Student: The target is a PD(D/E)XK endonuclease domain-containing protein from Candidatus Bathyarchaeota archaeon.

Target sequence: MPTIRNTRGIDIIASKENKTINIQVKTNSYGKTKYPLSEENENLVSDRLYYVFVTLKERTERPDFYIVPSKFVADYIKKTHEHWATLPPKVQKETYEGASKDEIVSKRRKSKLRRFPNYVGEMLTEFKDFKINNYRDRWDLLE

Starting minibinder: MKSKLLIELIEEILEKVFYHFAGKPPKKFLKLYIKRPDSPEKLEIKAFVDDDFSEPFDLTVYLH

In silico complex, binder last:
Amino acid sequence: MPTIRNTRGIDIIASKENKTINIQVKTNSYGKTKYPLSEENENLVSDRLYYVFVTLKERTERPDFYIVPSKFVADYIKKTHEHWATLPPKVQKETYEGASKDEIVSKRRKSKLRRFPNYVGEMLTEFKDFKINNYRDRWDLLE
Amino acid sequence: MKSKLLIELIEEILEKVFYHFAGKPPKKFLKLYIKRPDSPEKLEIKAFVDDDFSEPFDLTVYLH
Repeated sequence: MPTIRNTRGIDIIASKENKTINIQVKTNSYGKTKYPLSEENENLVSDRLYYVFVTLKERTERPDFYIVPSKFVADYIKKTHEHWATLPPKVQKETYEGASKDEIVSKRRKSKLRRFPNYVGEMLTEFKDFKINNYRDRWDLLE
Repeated sequence: MKSKLLIELIEEILEKVFYHFAGKPPKKFLKLYIKRPDSPEKLEIKAFVDDDFSEPFDLTVYLH
């Protein structure tokens, strides 16, 4: 078994004769509620690709696992990012001083950072019933 | 993050993936660890539901 360093990137390819699935494992530390993703994940879609989101806990505790299809993750982060970009900035002292609304939206749209889950999801009718806990231990989705 | 926890994480995920595909826990794992100087660490695993090594389930894990 390898000596494992702290890493956020684990890719699993699982094959049985006529079936292959790919798994992207994303981890965060206990107490965190979001998994950072990037713009690239918006295009990472396959019927054979799944995310396994992991909340790592204390050494003696079992991690939490959330299994989510890649199409849902991609659609979610794309649409929540687009909506987020149009929202008023939360910070009153942002460096947007002097910028028009359109300039601020343009800068925010260019950000490559995505989050899963994202608080903006509760504002979108398509995703307002989504909770990551609904995907806890959903290993049955691997198909 | 402790290295033992990451190993346990990998093993638990692989058992769950295998159980999903095979419908039962694996009886045997054959594991091959590969490390080359200029590439990501790789773990190739064959998992079997029986002792005769027929119809293996192949798993490859890349660590980045």

Tutor: Every structure and binding effect here is predicted by a model, and none is an experimental finding.

Student: What does K to E at position 16 do? The lysine rests against target W139, close to target R62.

Tutor: Predicted binding is about the same, so the start remains the working design. Glutamate keeps the W139 contact and replaces a like-charge pairing with a salt bridge to R62, apparently too little to matter alone.

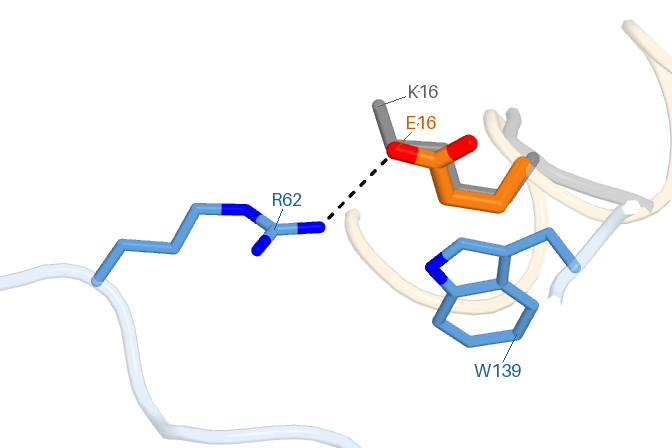
K to E at position 16 near target R62 and W139, with the old side chain gray, the new one orange and target residues blue. Dashes in these pictures mark polar contacts in a single prediction; the description keeps to bonds found in a majority of the models.

Student: And I to S at position 10, which grazes the target's own I10, with K to I at position 16?

Tutor: This variant is a far poorer predicted binder, with no reliable placement. Serine may remove useful hydrophobic bulk, but either mutation could be responsible.

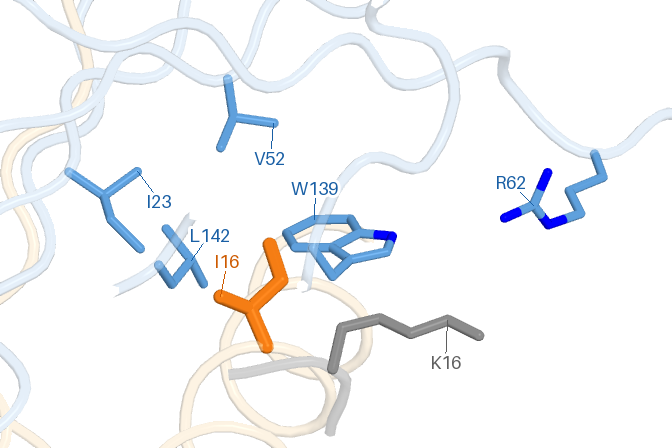
K to I at position 16, overlaid on the earlier pose, near target R62 and W139.

Student: What about E to Y at position 11 and I to F at position 13? The glutamate has no lasting contact; the isoleucine nestles among target I12, V25, F65 and W139.

Tutor: The modelled interface deteriorates sharply, leaving the pose uncertain. Phenylalanine may overfill that hydrophobic patch, though its effect is not isolated.

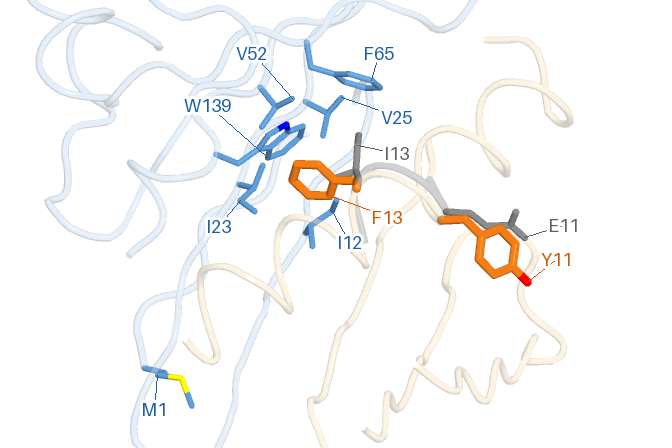
I to F at position 13 and E to Y at position 11, with target I12, V25, F65 and W139.

Student: Binder F21 leans on target I21. What follows from F to Q at position 21?

Tutor: Little change is expected, and it is not kept. Glutamine only brushes target I21 and E143 while packing shifts elsewhere, suggesting the ring is dispensable.

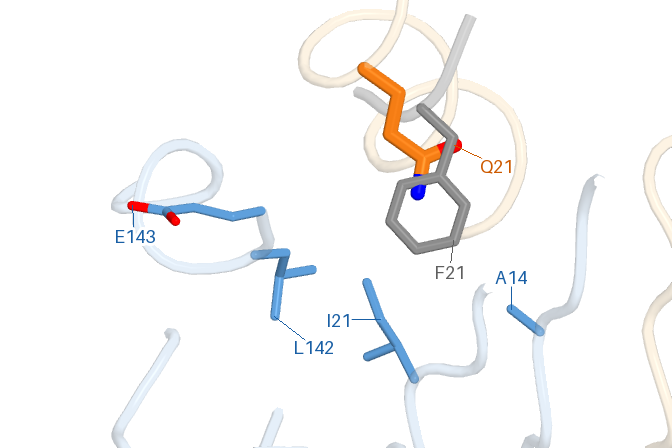
F to Q at position 21 near target I21 and E143.

Student: Take V to R at position 61, where the binder's third strand meets target I12.

Tutor: That is expected to hurt greatly. No dependable pose emerges; a long, charged side chain probably suits this nonpolar contact poorly.

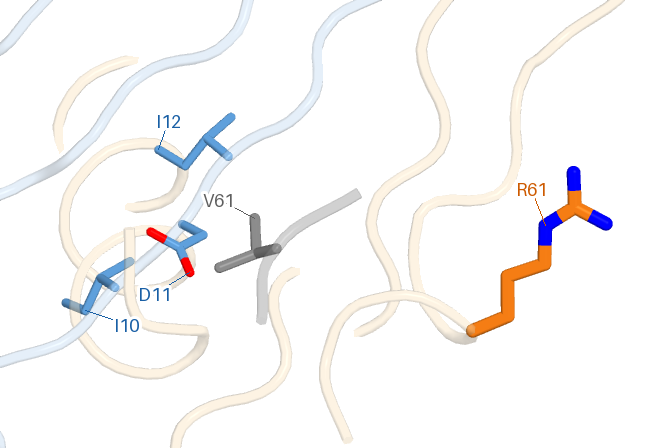
V to R at position 61, overlaid on the earlier pose, near target I10, D11 and I12.

Student: Along that strand, L63 touches target P2 and I10. How does L to K at position 63 fare?

Tutor: It gives a much poorer predicted binder whose placement is unclear. Again, charge in place of hydrophobic packing is the likely cause.

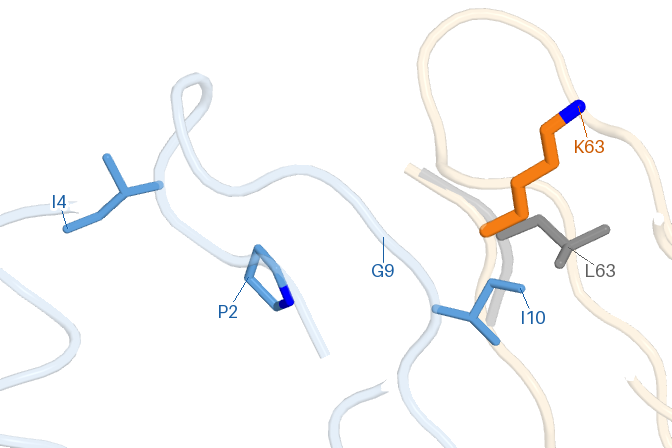
L to K at position 63 near target P2 and I10.

Student: Suppose K to E at position 16 returns, with L to F at position 59 and Y to F at position 62. The leucine covers target A14; the tyrosine touches target I13 and pairs backbones with target D11.

Tutor: The modelled interface improves, and this becomes the working design. Binder E16 bridges to target R62, and both phenylalanines retain the old contacts, with F62 adding packing against target D11. Binder V17 and H20 also reach target L142 and E143, respectively. Since E16 alone is neutral, the gain probably needs at least one phenylalanine.

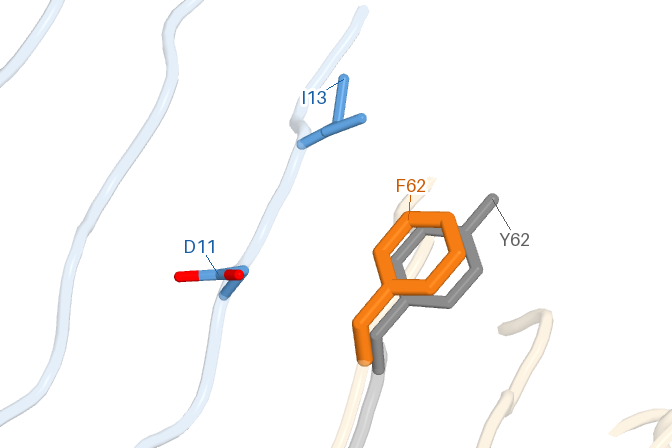
Y to F at position 62 near target D11 and I13.

Student: From there, what about H to P at position 20 and L to Q at position 63? The histidine contacts target W139 and E143, the leucine target M1, P2 and I10.

Tutor: Together they are expected to hurt badly, and no trustworthy pose remains. Proline may disrupt the helix, while glutamine, like lysine, may be too polar at 63.

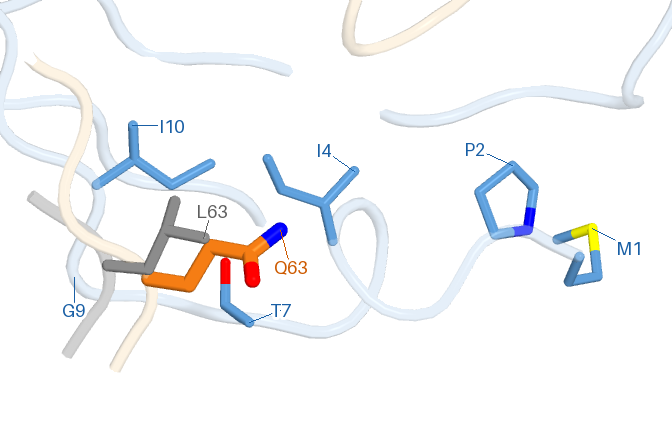
L to Q at position 63 near target M1, P2 and I10.

Student: And I to V at position 7 with I to Y at position 10? The first touches target M1; the second skims target I10.

Tutor: The modelled interface deteriorates markedly. Valine loses M1, while tyrosine hydrogen-bonds to target D11 and lies against target I12. Binder L6 loses target I4, and binder H64 its backbone bond to target R8. Accommodating the ring may displace these contacts, though valine could contribute.

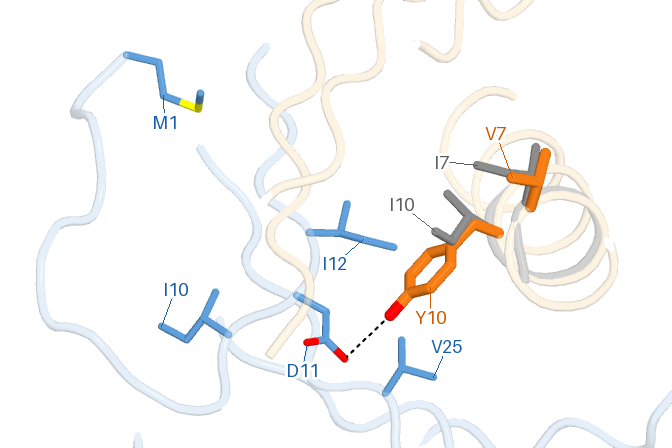
I to Y at position 10 and I to V at position 7, with target M1, D11 and I12.

Student: Consider L to H at position 9, F to L at position 59 and V to A at position 61. The leucine meets target I4 and F65; the others meet target A14 and I12.

Tutor: The result is a far poorer predicted binder with no settled pose. Weakening several hydrophobic contacts together is a plausible cause.

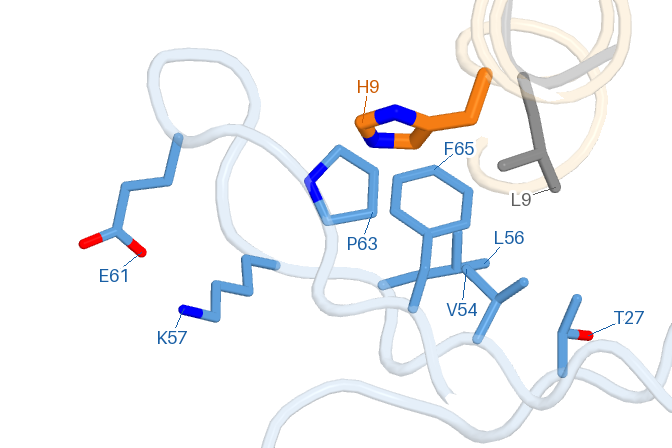
L to H at position 9 near target V54, L56 and F65.

Student: Binder E8 forms a salt bridge with target R59. What does E to D at position 8 do?

Tutor: Predicted binding hardly moves, so E8 stays. The shorter aspartate loses the bridge, which therefore seems to contribute little.

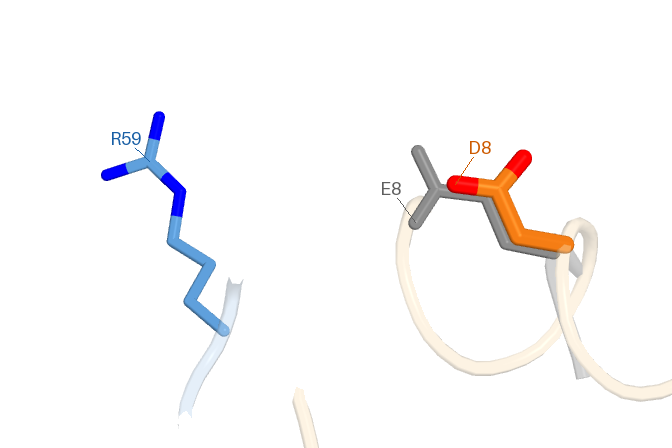
E to D at position 8 with target R59.

Student: And L to Y at position 14, which lies against target I12?

Tutor: The modelled interface is about as good, and L14 stays. Tyrosine finds no steady partner, while binder F59 shifts from target A14 to I12, perhaps offsetting lost packing.

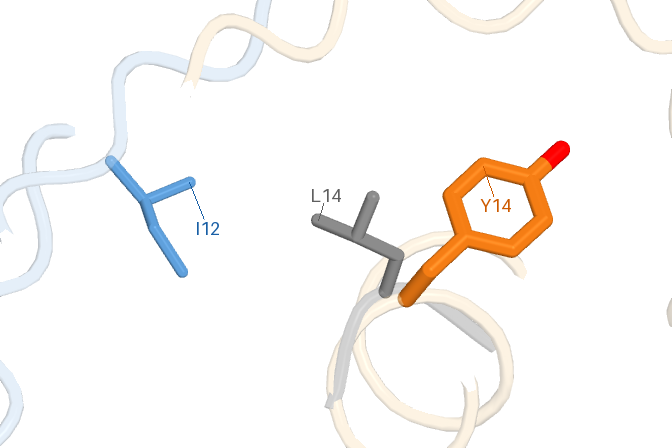
L to Y at position 14 with target I12.

Student: What of E to K at position 8, I to N at position 13 and F to Y at position 21? On the target, the glutamate pairs with R59, the isoleucine touches V25, F65 and W139, and the ring's neighbors include A14 and I21.

Tutor: This combination is expected to hurt severely, and the binder cannot be placed reliably. Polar asparagine in a hydrophobic patch is a suspect, but lysine may also repel R59.

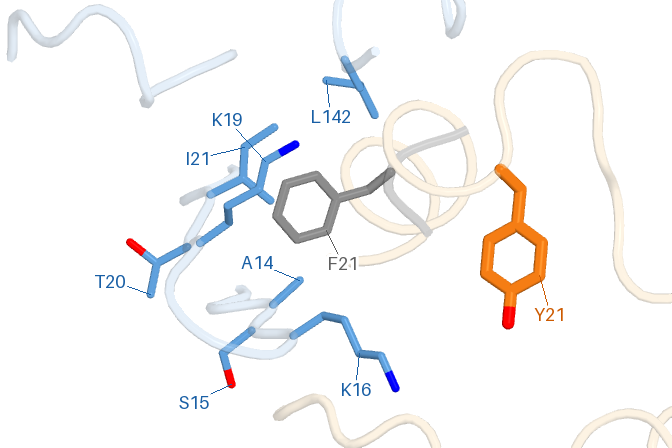
F to Y at position 21, overlaid on the earlier pose, near target A14 and I21.

Student: How about L to I at position 9, beside target I4 and F65?

Tutor: It is a comparable predicted binder and is not adopted. Isoleucine touches target P63 instead, and binder I13 gains target V52, so this region seems to tolerate some hydrophobic repacking.

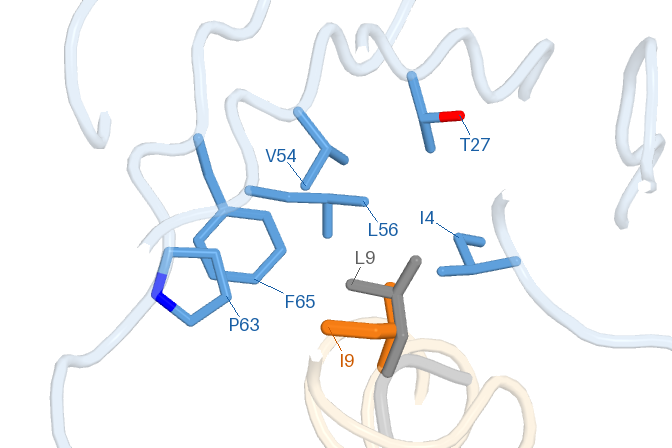
L to I at position 9 near target I4, P63 and F65.

Student: Take I to T at position 10, E to D at position 16 and F to H at position 59. In order, the old residues graze target I10, bridge to target R62 and cover target A14.

Tutor: The modelled interface deteriorates greatly, without a credible pose. Because E16's bridge matters little alone, added polarity at 10 or 59 seems the likelier cause.

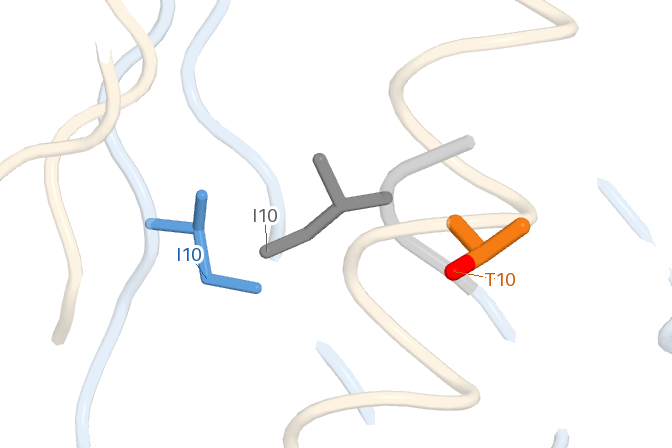
I to T at position 10, overlaid on the earlier pose, near target I10.

Student: Binder L6 sits against target P2, T3 and I4. What about L to T at position 6?

Tutor: That is expected to help, and it joins the working design. Threonine keeps only I4, while binder H20 trades target E143 for packing against target D140 and L142 and a hydrogen bond to the L142 backbone. A smaller, polar residue may fit the target's N-terminal loop better, though the contacts do not settle this.

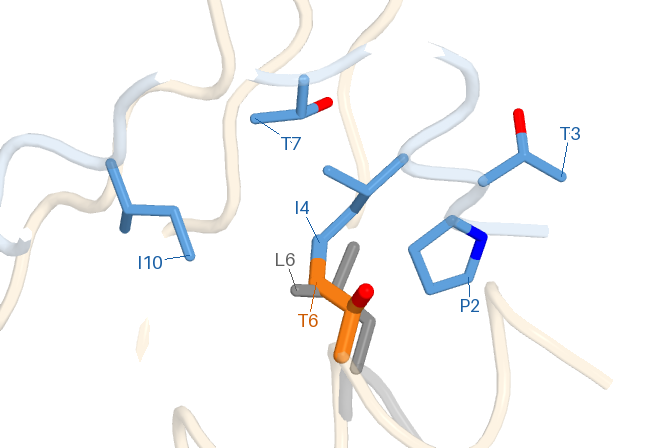
L to T at position 6 near target P2, T3 and I4.

Student: And V to P at position 49 with D to N at position 58? The valine is in a loop without steady target contact; the aspartate pairs backbones with target S15.

Tutor: This is a better predicted binder, so both mutations carry forward. Proline likewise lacks a steady contact and asparagine keeps the backbone bond, leaving the gain unexplained.

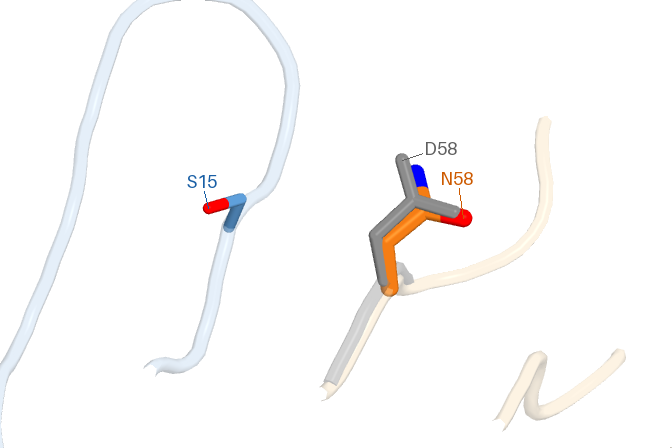
D to N at position 58 near target S15.

Student: What does H to N at position 64 do? The histidine pairs backbones with target R8 and G9 and hydrogen-bonds to target D11.

Tutor: It is expected to hurt, so H64 stays. Asparagine only skims G9 and D11, and binder L63 loses target I10, suggesting that the strand's end loosens.

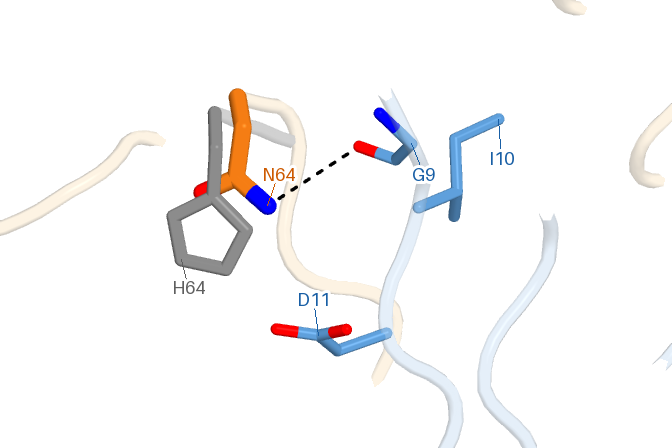
H to N at position 64 near target G9, I10 and D11.

Student: Which design comes out best?

Tutor: The working design carrying T6, E16, P49, N58, F59 and F62 is a far better predicted binder than the start, with a confidently modelled interface.

Final sequence: MKSKLTIELIEEILEEVFYHFAGKPPKKFLKLYIKRPDSPEKLEIKAFPDDDFSEPFNFTVFLH

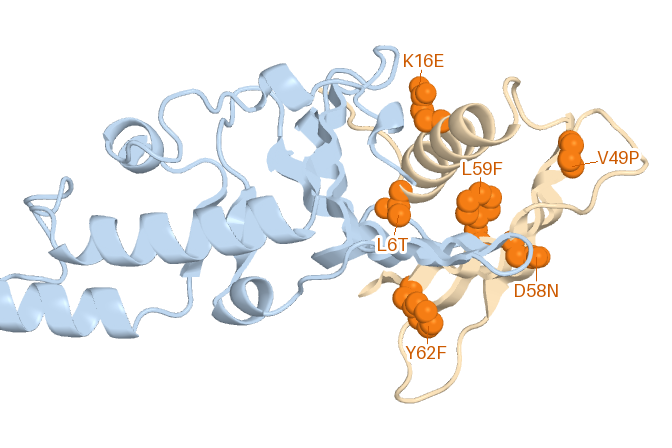
The final complex, with the target pale blue, the binder pale orange and side chains that differ from the start as orange spheres.

Student: So what does this target want from a binder?

Tutor: The predictions favor a strand and a helix working together. Binder positions 58, 60, 62 and 64 pair backbones with the target strand running from R8 to S15, with histidine preferred over asparagine at 64. Between them, hydrophobic F59, V61 and L63 cover target A14, I12 and I10.

On the helix, they favor aliphatic side chains at 9, 10 and 13, facing the target surface around I10, V25, F65 and W139. Polar residues suit the edges: in the final model, T6 hydrogen-bonds to the backbone of target T3, and H20 to that of target W139 and L142. The salt bridges from binder 8 and 16 matter little individually, and positions 14 and 21 tolerate some change.

The clearest thing to avoid is positive charge at 61 or 63. Polar or aromatic replacements at 9, 10 and 13, and proline in the helix, also look unfavorable, although that evidence comes only from combined mutations.